# Side-chain substitutions in a minibinder against Darcynin 1

The target is the bacterial protein Darcynin 1.

Target sequence: MNYAFFVHLRATTAWLQLPRERRNALTAEHLHPLLGPGAGLAMRYFDAEAFSASCSDVMLVETPDPRAWYFFMERLRDSPLIAHPYFDVVQIVPAIEGGFEAFERHKSPGKSGELA

Starting binder sequence: GDPEIRAEFLDFLREFSAEHPDHPLRDNMLDVIEAADAGDEDGYEDAVNGYLAASAVYFVQNPR

The predicted pose of the binder on its target:
């Protein structure tokens, strides 16, 4: 089972006033280390500024591991990216990848009964 | 579903909930543990989903 979290972020005035090289440095120091091998998750980042009044960016986090999700968000929340704050967390939409295979759950003990 | 992932997640929940009795997610963590201990697979899935939904709210409301 793969969990997805659509994290809606809004850049603060403090972030928007930073030069590009400072934004890049903060991202490299505080975000990228959370995404390395062994983190147990994948992340994609989307610029939403042209499309949304409520958020500037959407961060998609995908993982089969609920613990990896919690650790990632705690570490991110403690970083200057959130704590300064450079971004506000506006909304998080959790979702499950897998469609209607959940109707098969009454069968296989390992996972949705199809693969087994 | 991965047994190793599940085991590590449960270990985390047991340790964290014991160390942080006032954490807003504690009741959700305990619900997951209880369903797992009972061997209730549907209950475990529901509790994990509830925990994840509650964590999404928690991280919006506690932005430290």
């Amino acid at each position: 089972m793969n969990y997805a979290f659509f994290v809606h972020l809004r850049a603060t005035t403090a972030w928007l006033q930073l030069p590009r090289e400072r934004r890049n440095a903060l991202t490299a120091e505080h975000l990228h280390p959370l995404l390395g091998p062994g983190a147990g998750l994948a992340m994609r980042y989307f610029d939403a500024e042209a499309f949304s009044a409520s958020c500037s960016d959407v961060m998609l986090v995908e993982t089969p591991d609920p613990r990896a999700w919690y650790f990632f968000m705690e570490r991110l929340r403690d970083s200057p990216l959130i704590a300064h704050p450079y971004f506000d967390v506006v909304q998080i939409v959790p979702a499950i990848e897998g469609g209607f295979e959940a109707f098969e759950r009454h069968k296989s003990p390992g996972k949705s009964g199809e693969l087994a | 579903g991965d047994p190793e992932i599940r085991a590590e997640f449960l270990d985390f929940l047991r340790e964290f909930s014991a160390e942080h009795p006032d954490h807003p997610l504690r009741d959700n963590m305990l619900d997951v543990i209880e369903a797992a201990d009972a061997g209730d697979e549907d209950g475990y899935e529901d509790a994990v989903n509830g925990y994840l939904a509650a964590s999404a709210v928690y991280f919006v409301q506690n932005p430290r």

Every structure described here, and every gain, loss or lack of change, comes from computation and has not been measured.

## Helix 3 and the binder's N-terminus

The first mutant combines G1S and Y58F. In the starting binder, Gly1 has no stable partner, while Tyr58 lies against the target's Arg77 and hydrogen-bonds to it. The result is a predicted gain, and this mutant becomes the parent, the design on which further substitutions are made. Ser1 grazes the target's Met1, and Phe58 still rests on Arg77. The tyrosine's hydrogen bond seems dispensable, though neither substitution can be credited alone.

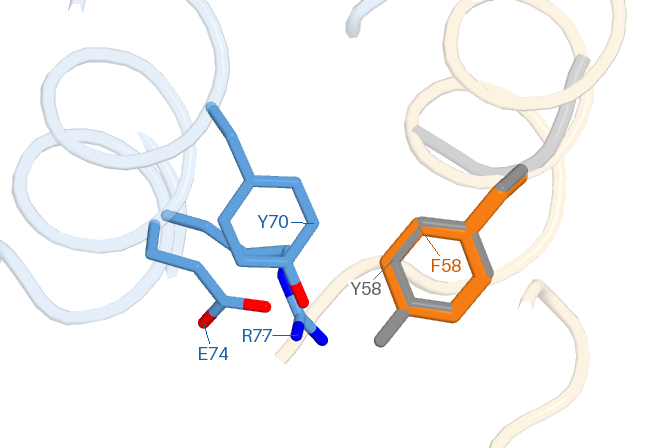
Y58F, with the old side chain in gray, the new one in orange and the target's Tyr70, Glu74 and Arg77 in blue. Dashes in these pictures mark polar contacts in a single prediction; the description keeps to bonds found in a majority of the models.

S55T alters a serine that hydrogen-bonds to the target's Trp69. It brings a predicted gain and joins the parent. Thr55 keeps that bond, while one between the binder's His23 and the target's Tyr70 disappears. The contacts do not explain the gain, but threonine's extra methyl group may help hold its hydroxyl in position.

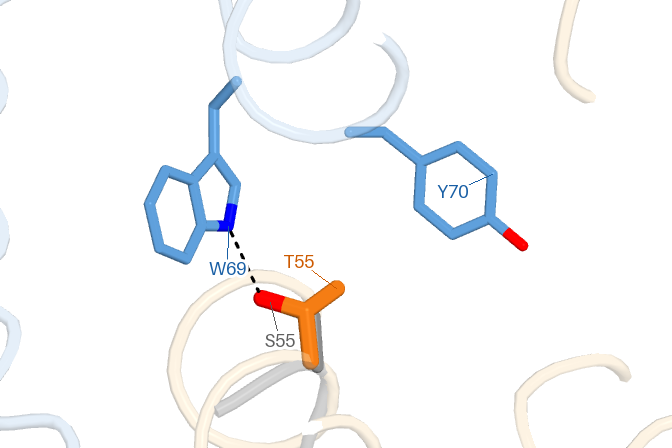
S55T beside the target's Trp69 and Tyr70.

In E45H, histidine replaces a glutamate that only brushes the target's Met1. The prediction is essentially unchanged, and the parent keeps Glu45. His45 finds no lasting partner, and the binder's Arg64 stops packing against the target's Asp78. Glu45 probably contributes little from its place at the rim.

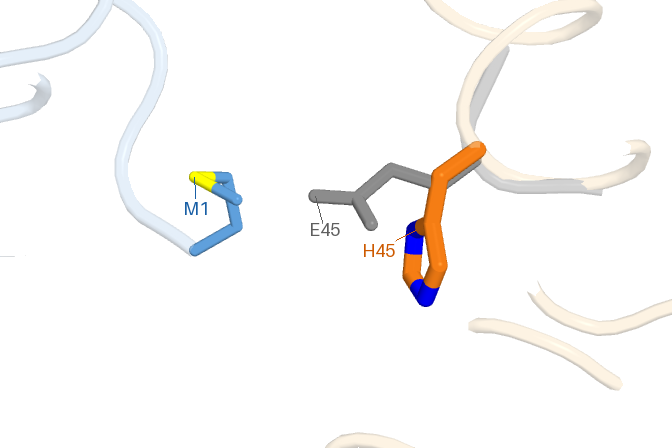
E45H near the target's Met1.

## The nonpolar faces of helices 1 and 3

F12P replaces a helix 1 phenylalanine nestled against the target's Arg67, Tyr70 and Phe71. The predicted loss is large, and the binder can no longer be placed reliably on the target. Proline removes the aromatic ring and lacks the backbone NH that a helix uses for hydrogen bonding, so both packing and helix shape may suffer.

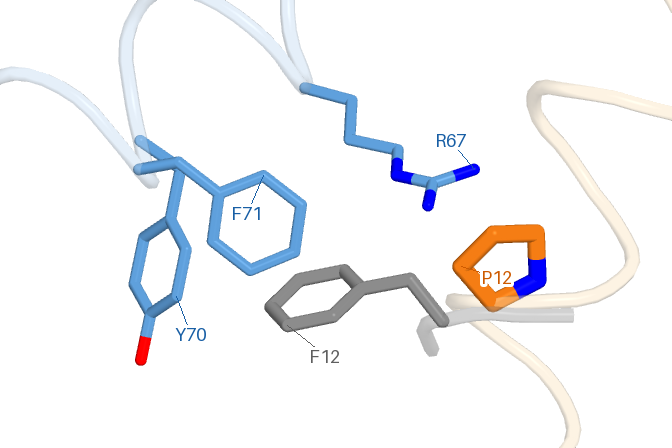
F12P with the target's Arg67, Tyr70 and Phe71.

On helix 3, L52F changes a leucine that sits against the target's Tyr3, Phe5 and Pro66. A large predicted loss follows. Phe52 retains all those partners and also reaches the target's Trp69, so missing contacts are not the explanation. The rigid ring may fit this space less comfortably than leucine does: touching more of the target need not improve a design.

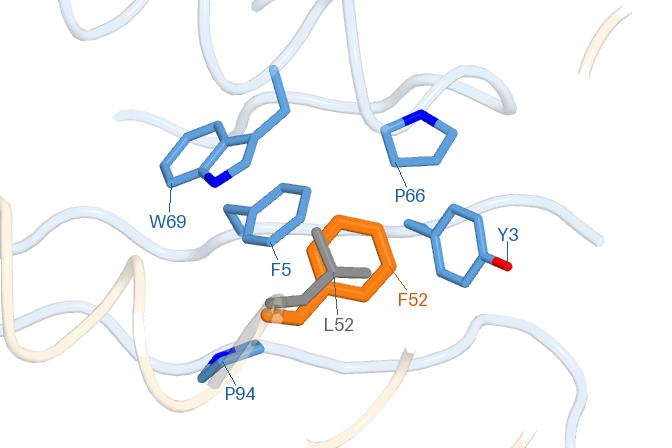
L52F among the target's Tyr3, Phe5, Pro66, Trp69 and Pro94.

The next mutant pairs F12W with F59N. Phe12 meets the target's Arg67, Tyr70 and Phe71, and Phe59 meets its Tyr70, Met73, Glu74 and Arg77. Together the substitutions cause a large predicted loss, leaving no trustworthy model of the complex. Tryptophan may be too bulky, or asparagine too small and polar to stand in for a ring, but their effects cannot be separated.

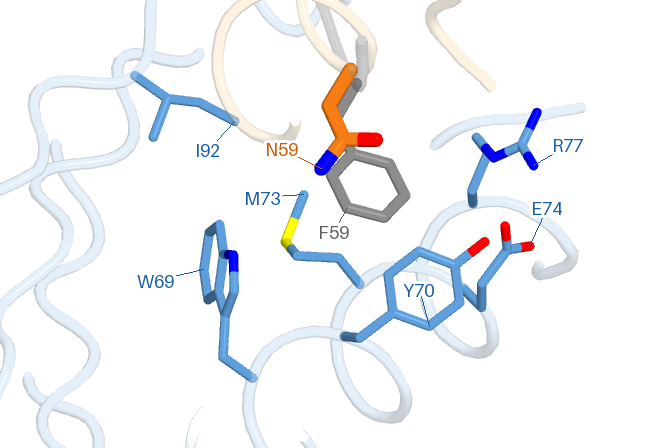
F59N laid onto the parent's pose, with the target's Tyr70, Met73, Glu74 and Arg77 among the residues drawn.

## Helix 2 and the polar positions of helix 3

N28D puts a negative charge on helix 2, where Asn28 has no persistent contact with the target. The predicted effect is neutral, and the substitution is not carried forward. Asp28 is just as unengaged, which probably explains why the charge is tolerated.

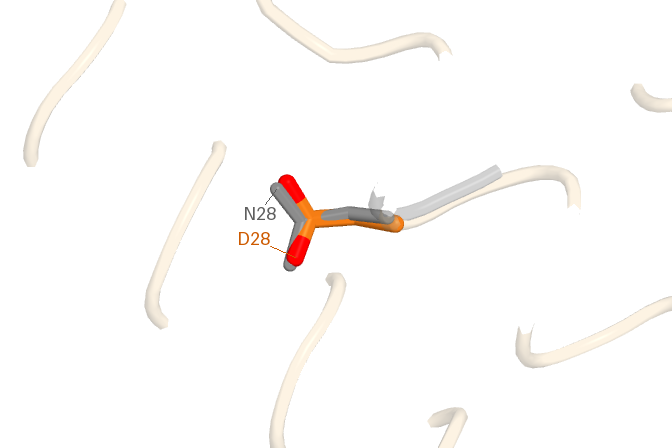
N28D, with no target residue close enough to be drawn.

E45W and T55Q come together, at a glutamate that skims the target's Met1 and a threonine that hydrogen-bonds to its Trp69. This mutant shows a large predicted loss, and its position on the target becomes uncertain. Glutamine may be too long to reproduce the bond that serine and threonine both make. Tryptophan could also crowd the rim, even though the smaller histidine is tolerated there.

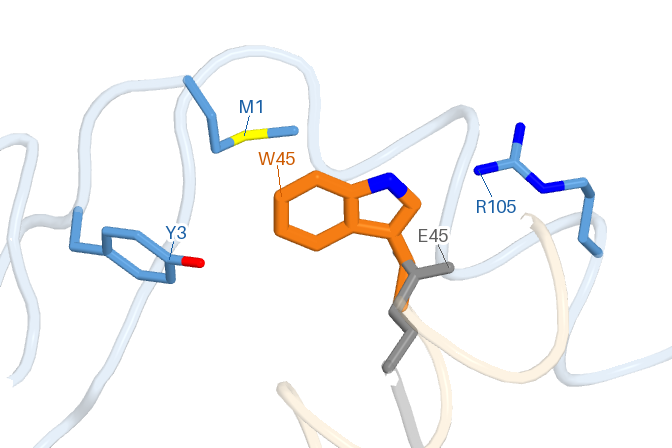
E45W with the target's Met1, Tyr3 and Arg105.

## Around the target's Tyr70 and Arg77

F12R exchanges the ring lying on the target's Arg67, Tyr70 and Phe71 for a long, positively charged side chain. The outcome is a large predicted loss, with no dependable bound arrangement. As with proline, the missing phenyl ring is a likely cause, and repulsion from the target's Arg67 may add to it.

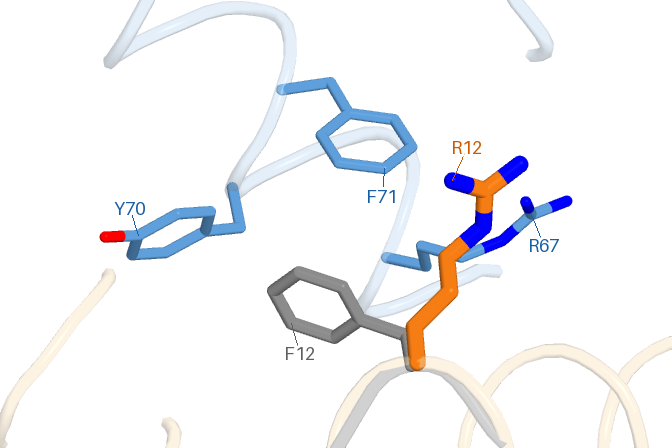
F12R laid onto the parent's pose beside the target's Arg67, Tyr70 and Phe71.

F59Y adds a hydroxyl to the ring that contacts the target's Tyr70, Met73, Glu74 and Arg77. That addition produces a large predicted loss, and the complex is too uncertain for new contacts to be read. The tip of Phe59 is plausibly enclosed, leaving a hydroxyl without room or without a hydrogen-bond partner to make up for the water it sheds.

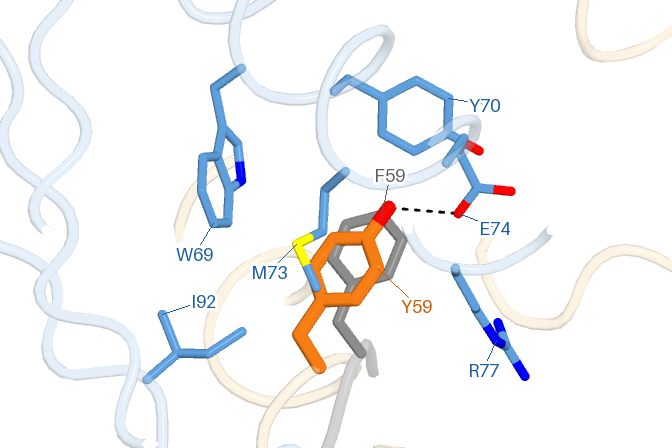
F59Y amid the target's Trp69, Tyr70, Met73, Glu74, Arg77 and Ile92.

Another mutant joins N49D to F58Y, which restores the starting tyrosine. Asn49 lightly touches the target's Tyr3 and Ile96, and Phe58 leans on its Arg77. A large loss is predicted for the pair. Asp49 keeps the same faint contacts and Tyr58 regains its hydrogen bond to Arg77, but the binder's Arg64 loses its salt bridge to the target's Glu74 and its packing on Asp78. The cost could come from disturbing the binder's tail, from placing a charge near nonpolar side chains, or from both.

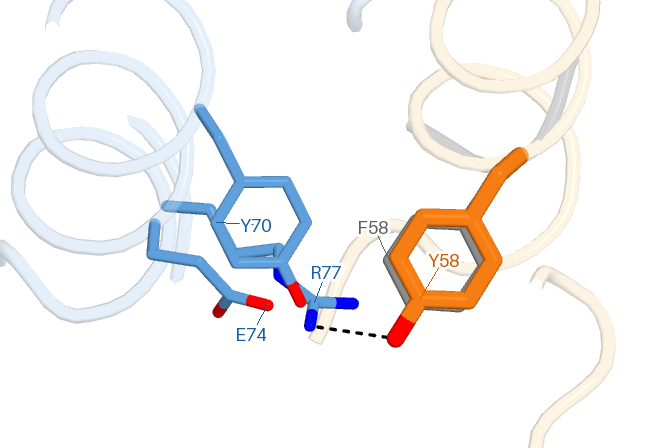
F58Y with the target's Tyr70, Glu74 and Arg77.

## Against the target's Pro66 and neighbouring strands

F9A shortens a helix 1 side chain that covers the target's Pro66 and Arg67. The mutant suffers a large predicted loss. Ala9 makes only glancing contact with the target's Asp65, Pro66 and Arg67, and new packing between the binder's Val48 and the target's Tyr3 does not compensate. A methyl group apparently cannot cover the surface that the ring does.

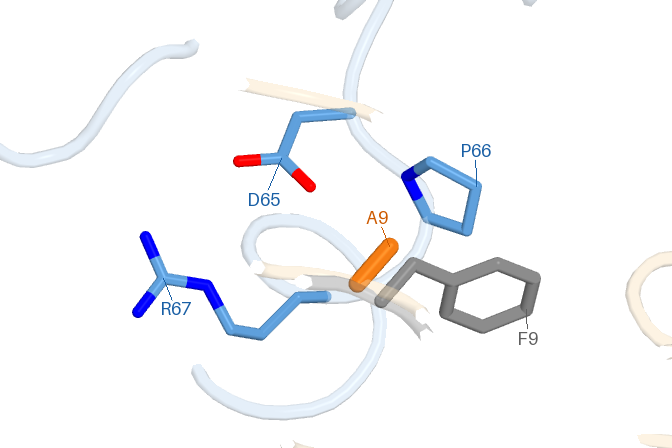
F9A beside the target's Asp65, Pro66 and Arg67.

A56I enlarges a helix 3 alanine that sits on the target's Ile92 and Pro94. Here the prediction is a large loss, with no convincing placement of the binder. The helix probably approaches the target's strand so closely that a branched side chain would force the two apart, however well its nonpolar chemistry matches.

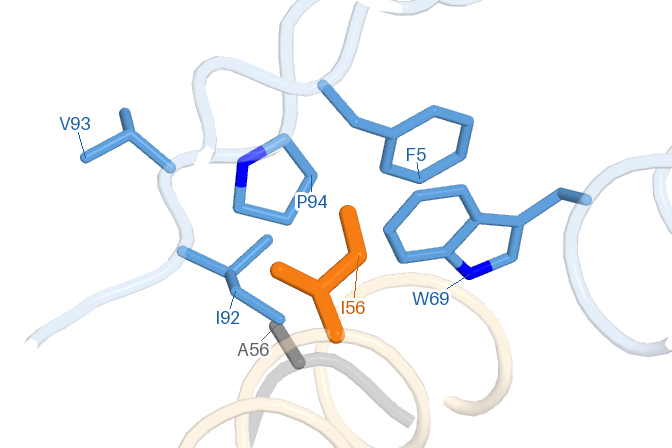
A56I laid onto the parent's pose, with the target's Phe5, Trp69, Ile92, Val93 and Pro94.

## Along the target's helix and beside Tyr3

F58R and N62M both alter neighbours of the target's Arg77, which packs with Phe58 and shares a backbone hydrogen bond with Asn62. The combination gives a large predicted loss. Arg58 forms a salt bridge with the target's Glu74 but lies close to the positive Arg77, while Met62 has no settled contact. The binder's Arg64 gives up its own bridge to Glu74 and its packing on Arg77. New hydrogen bonds, from the binder's His23 to the target's Tyr70 and between the backbones of binder Gln61 and target Val89, do not offset the loss. Charge repulsion and a rearranged tail are both plausible causes.

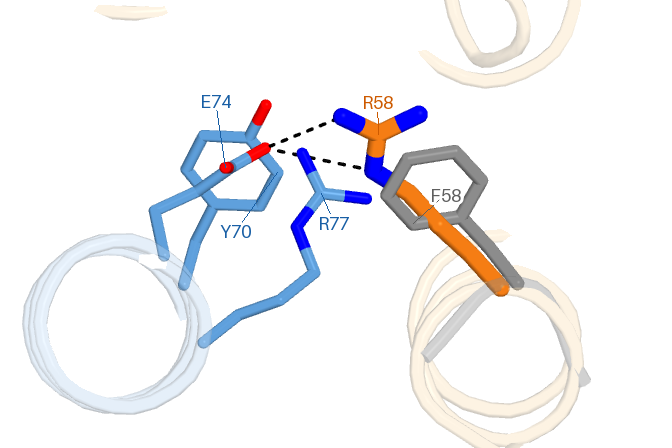
F58R near the target's Tyr70, Glu74 and Arg77.

F12L puts an aliphatic side chain in place of the ring that spans the target's Arg67, Tyr70 and Phe71. The predicted loss is large. Leu12 still reaches Arg67 and Phe71 but misses Tyr70. The binder's Phe16 and Leu25 also come away from Tyr70, and its Phe9 from Arg67. Taken with proline and arginine, this suggests that the phenyl ring seats a whole cluster of contacts, and that being hydrophobic is not enough.

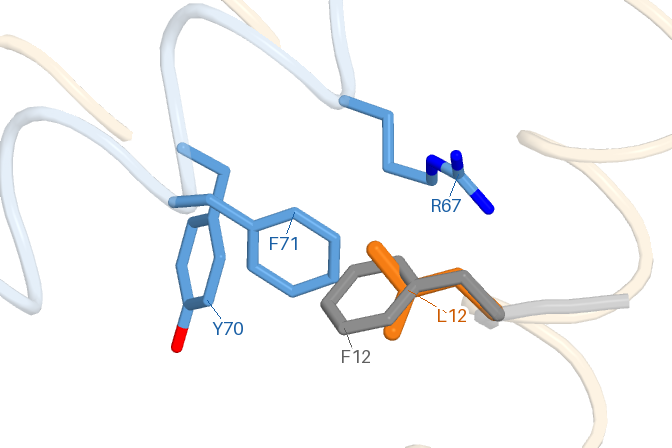
F12L with the target's Arg67, Tyr70 and Phe71.

H20N is combined with N49R. His20 lies in a loop with no regular target partner, and Asn49 just reaches the target's Tyr3 and Ile96. A large predicted loss results, and the binder shifts on the target. Asn20 stays unengaged, while Arg49 grazes only Tyr3. The binder's Ile5 moves from the target's Pro64 to Arg67, and its Glu8 leaves Arg67 to pack on the target's Phe71 and form a salt bridge with Arg75. Being at the interface, Arg49 is the likelier cause, but no mutant tests it alone.

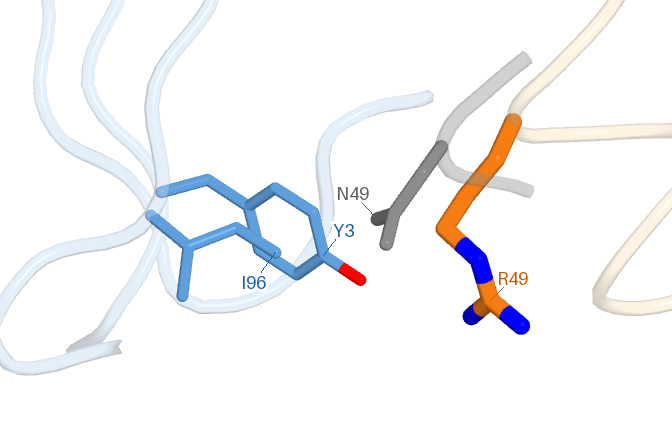
N49R beside the target's Tyr3 and Ile96.

## The whole interface

The best design carries G1S, S55T and Y58F, which together give a large predicted gain over the start and a confidently modelled interface.

Final binder sequence: SDPEIRAEFLDFLREFSAEHPDHPLRDNMLDVIEAADAGDEDGYEDAVNGYLAATAVFFVQNPR

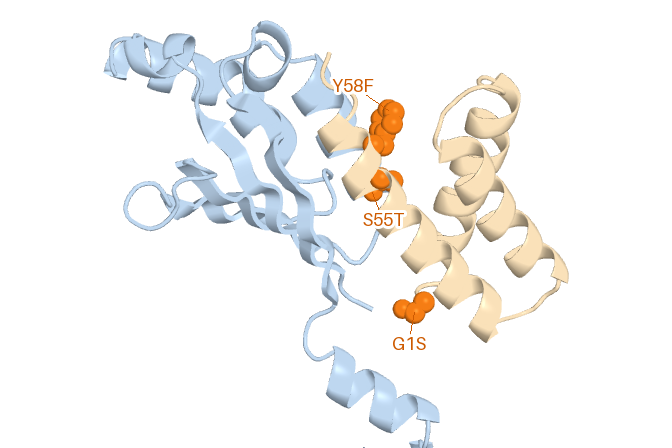
The final complex, with the target in pale blue, the binder in pale orange and the side chains that differ from the start as orange spheres.

The predictions favor a binder that presents closely fitted nonpolar side chains from helices 1 and 3. Phenylalanine is preferred at position 9, over the target's Pro66 and Arg67, and at positions 12 and 59, around its Tyr70. Position 52 favors leucine against the target's Tyr3, Phe5 and Pro66, and position 56 a small alanine against its Ile92 and Pro94.

Among the surrounding positions, 55 suits a short hydroxyl-bearing side chain for the target's Trp69, with threonine ahead of serine. The best model also has Phe58, Asn62 and Arg64 gathered around the target's Arg77, with salt bridges from Arg64 to the target's Glu74 and Asp78 and from Glu8 to its Arg67, although their individual contributions are untested. Binder positions 28 and 45 accept aspartate and histidine, respectively, without predicted benefit.

The predictions argue against removing the rings at positions 9 and 12, adding bulk at 52 or 56, or adding a hydroxyl at 59. With less certainty, because the evidence comes from paired substitutions, they also discourage a charge at 49 or 58 and a long side chain at 55.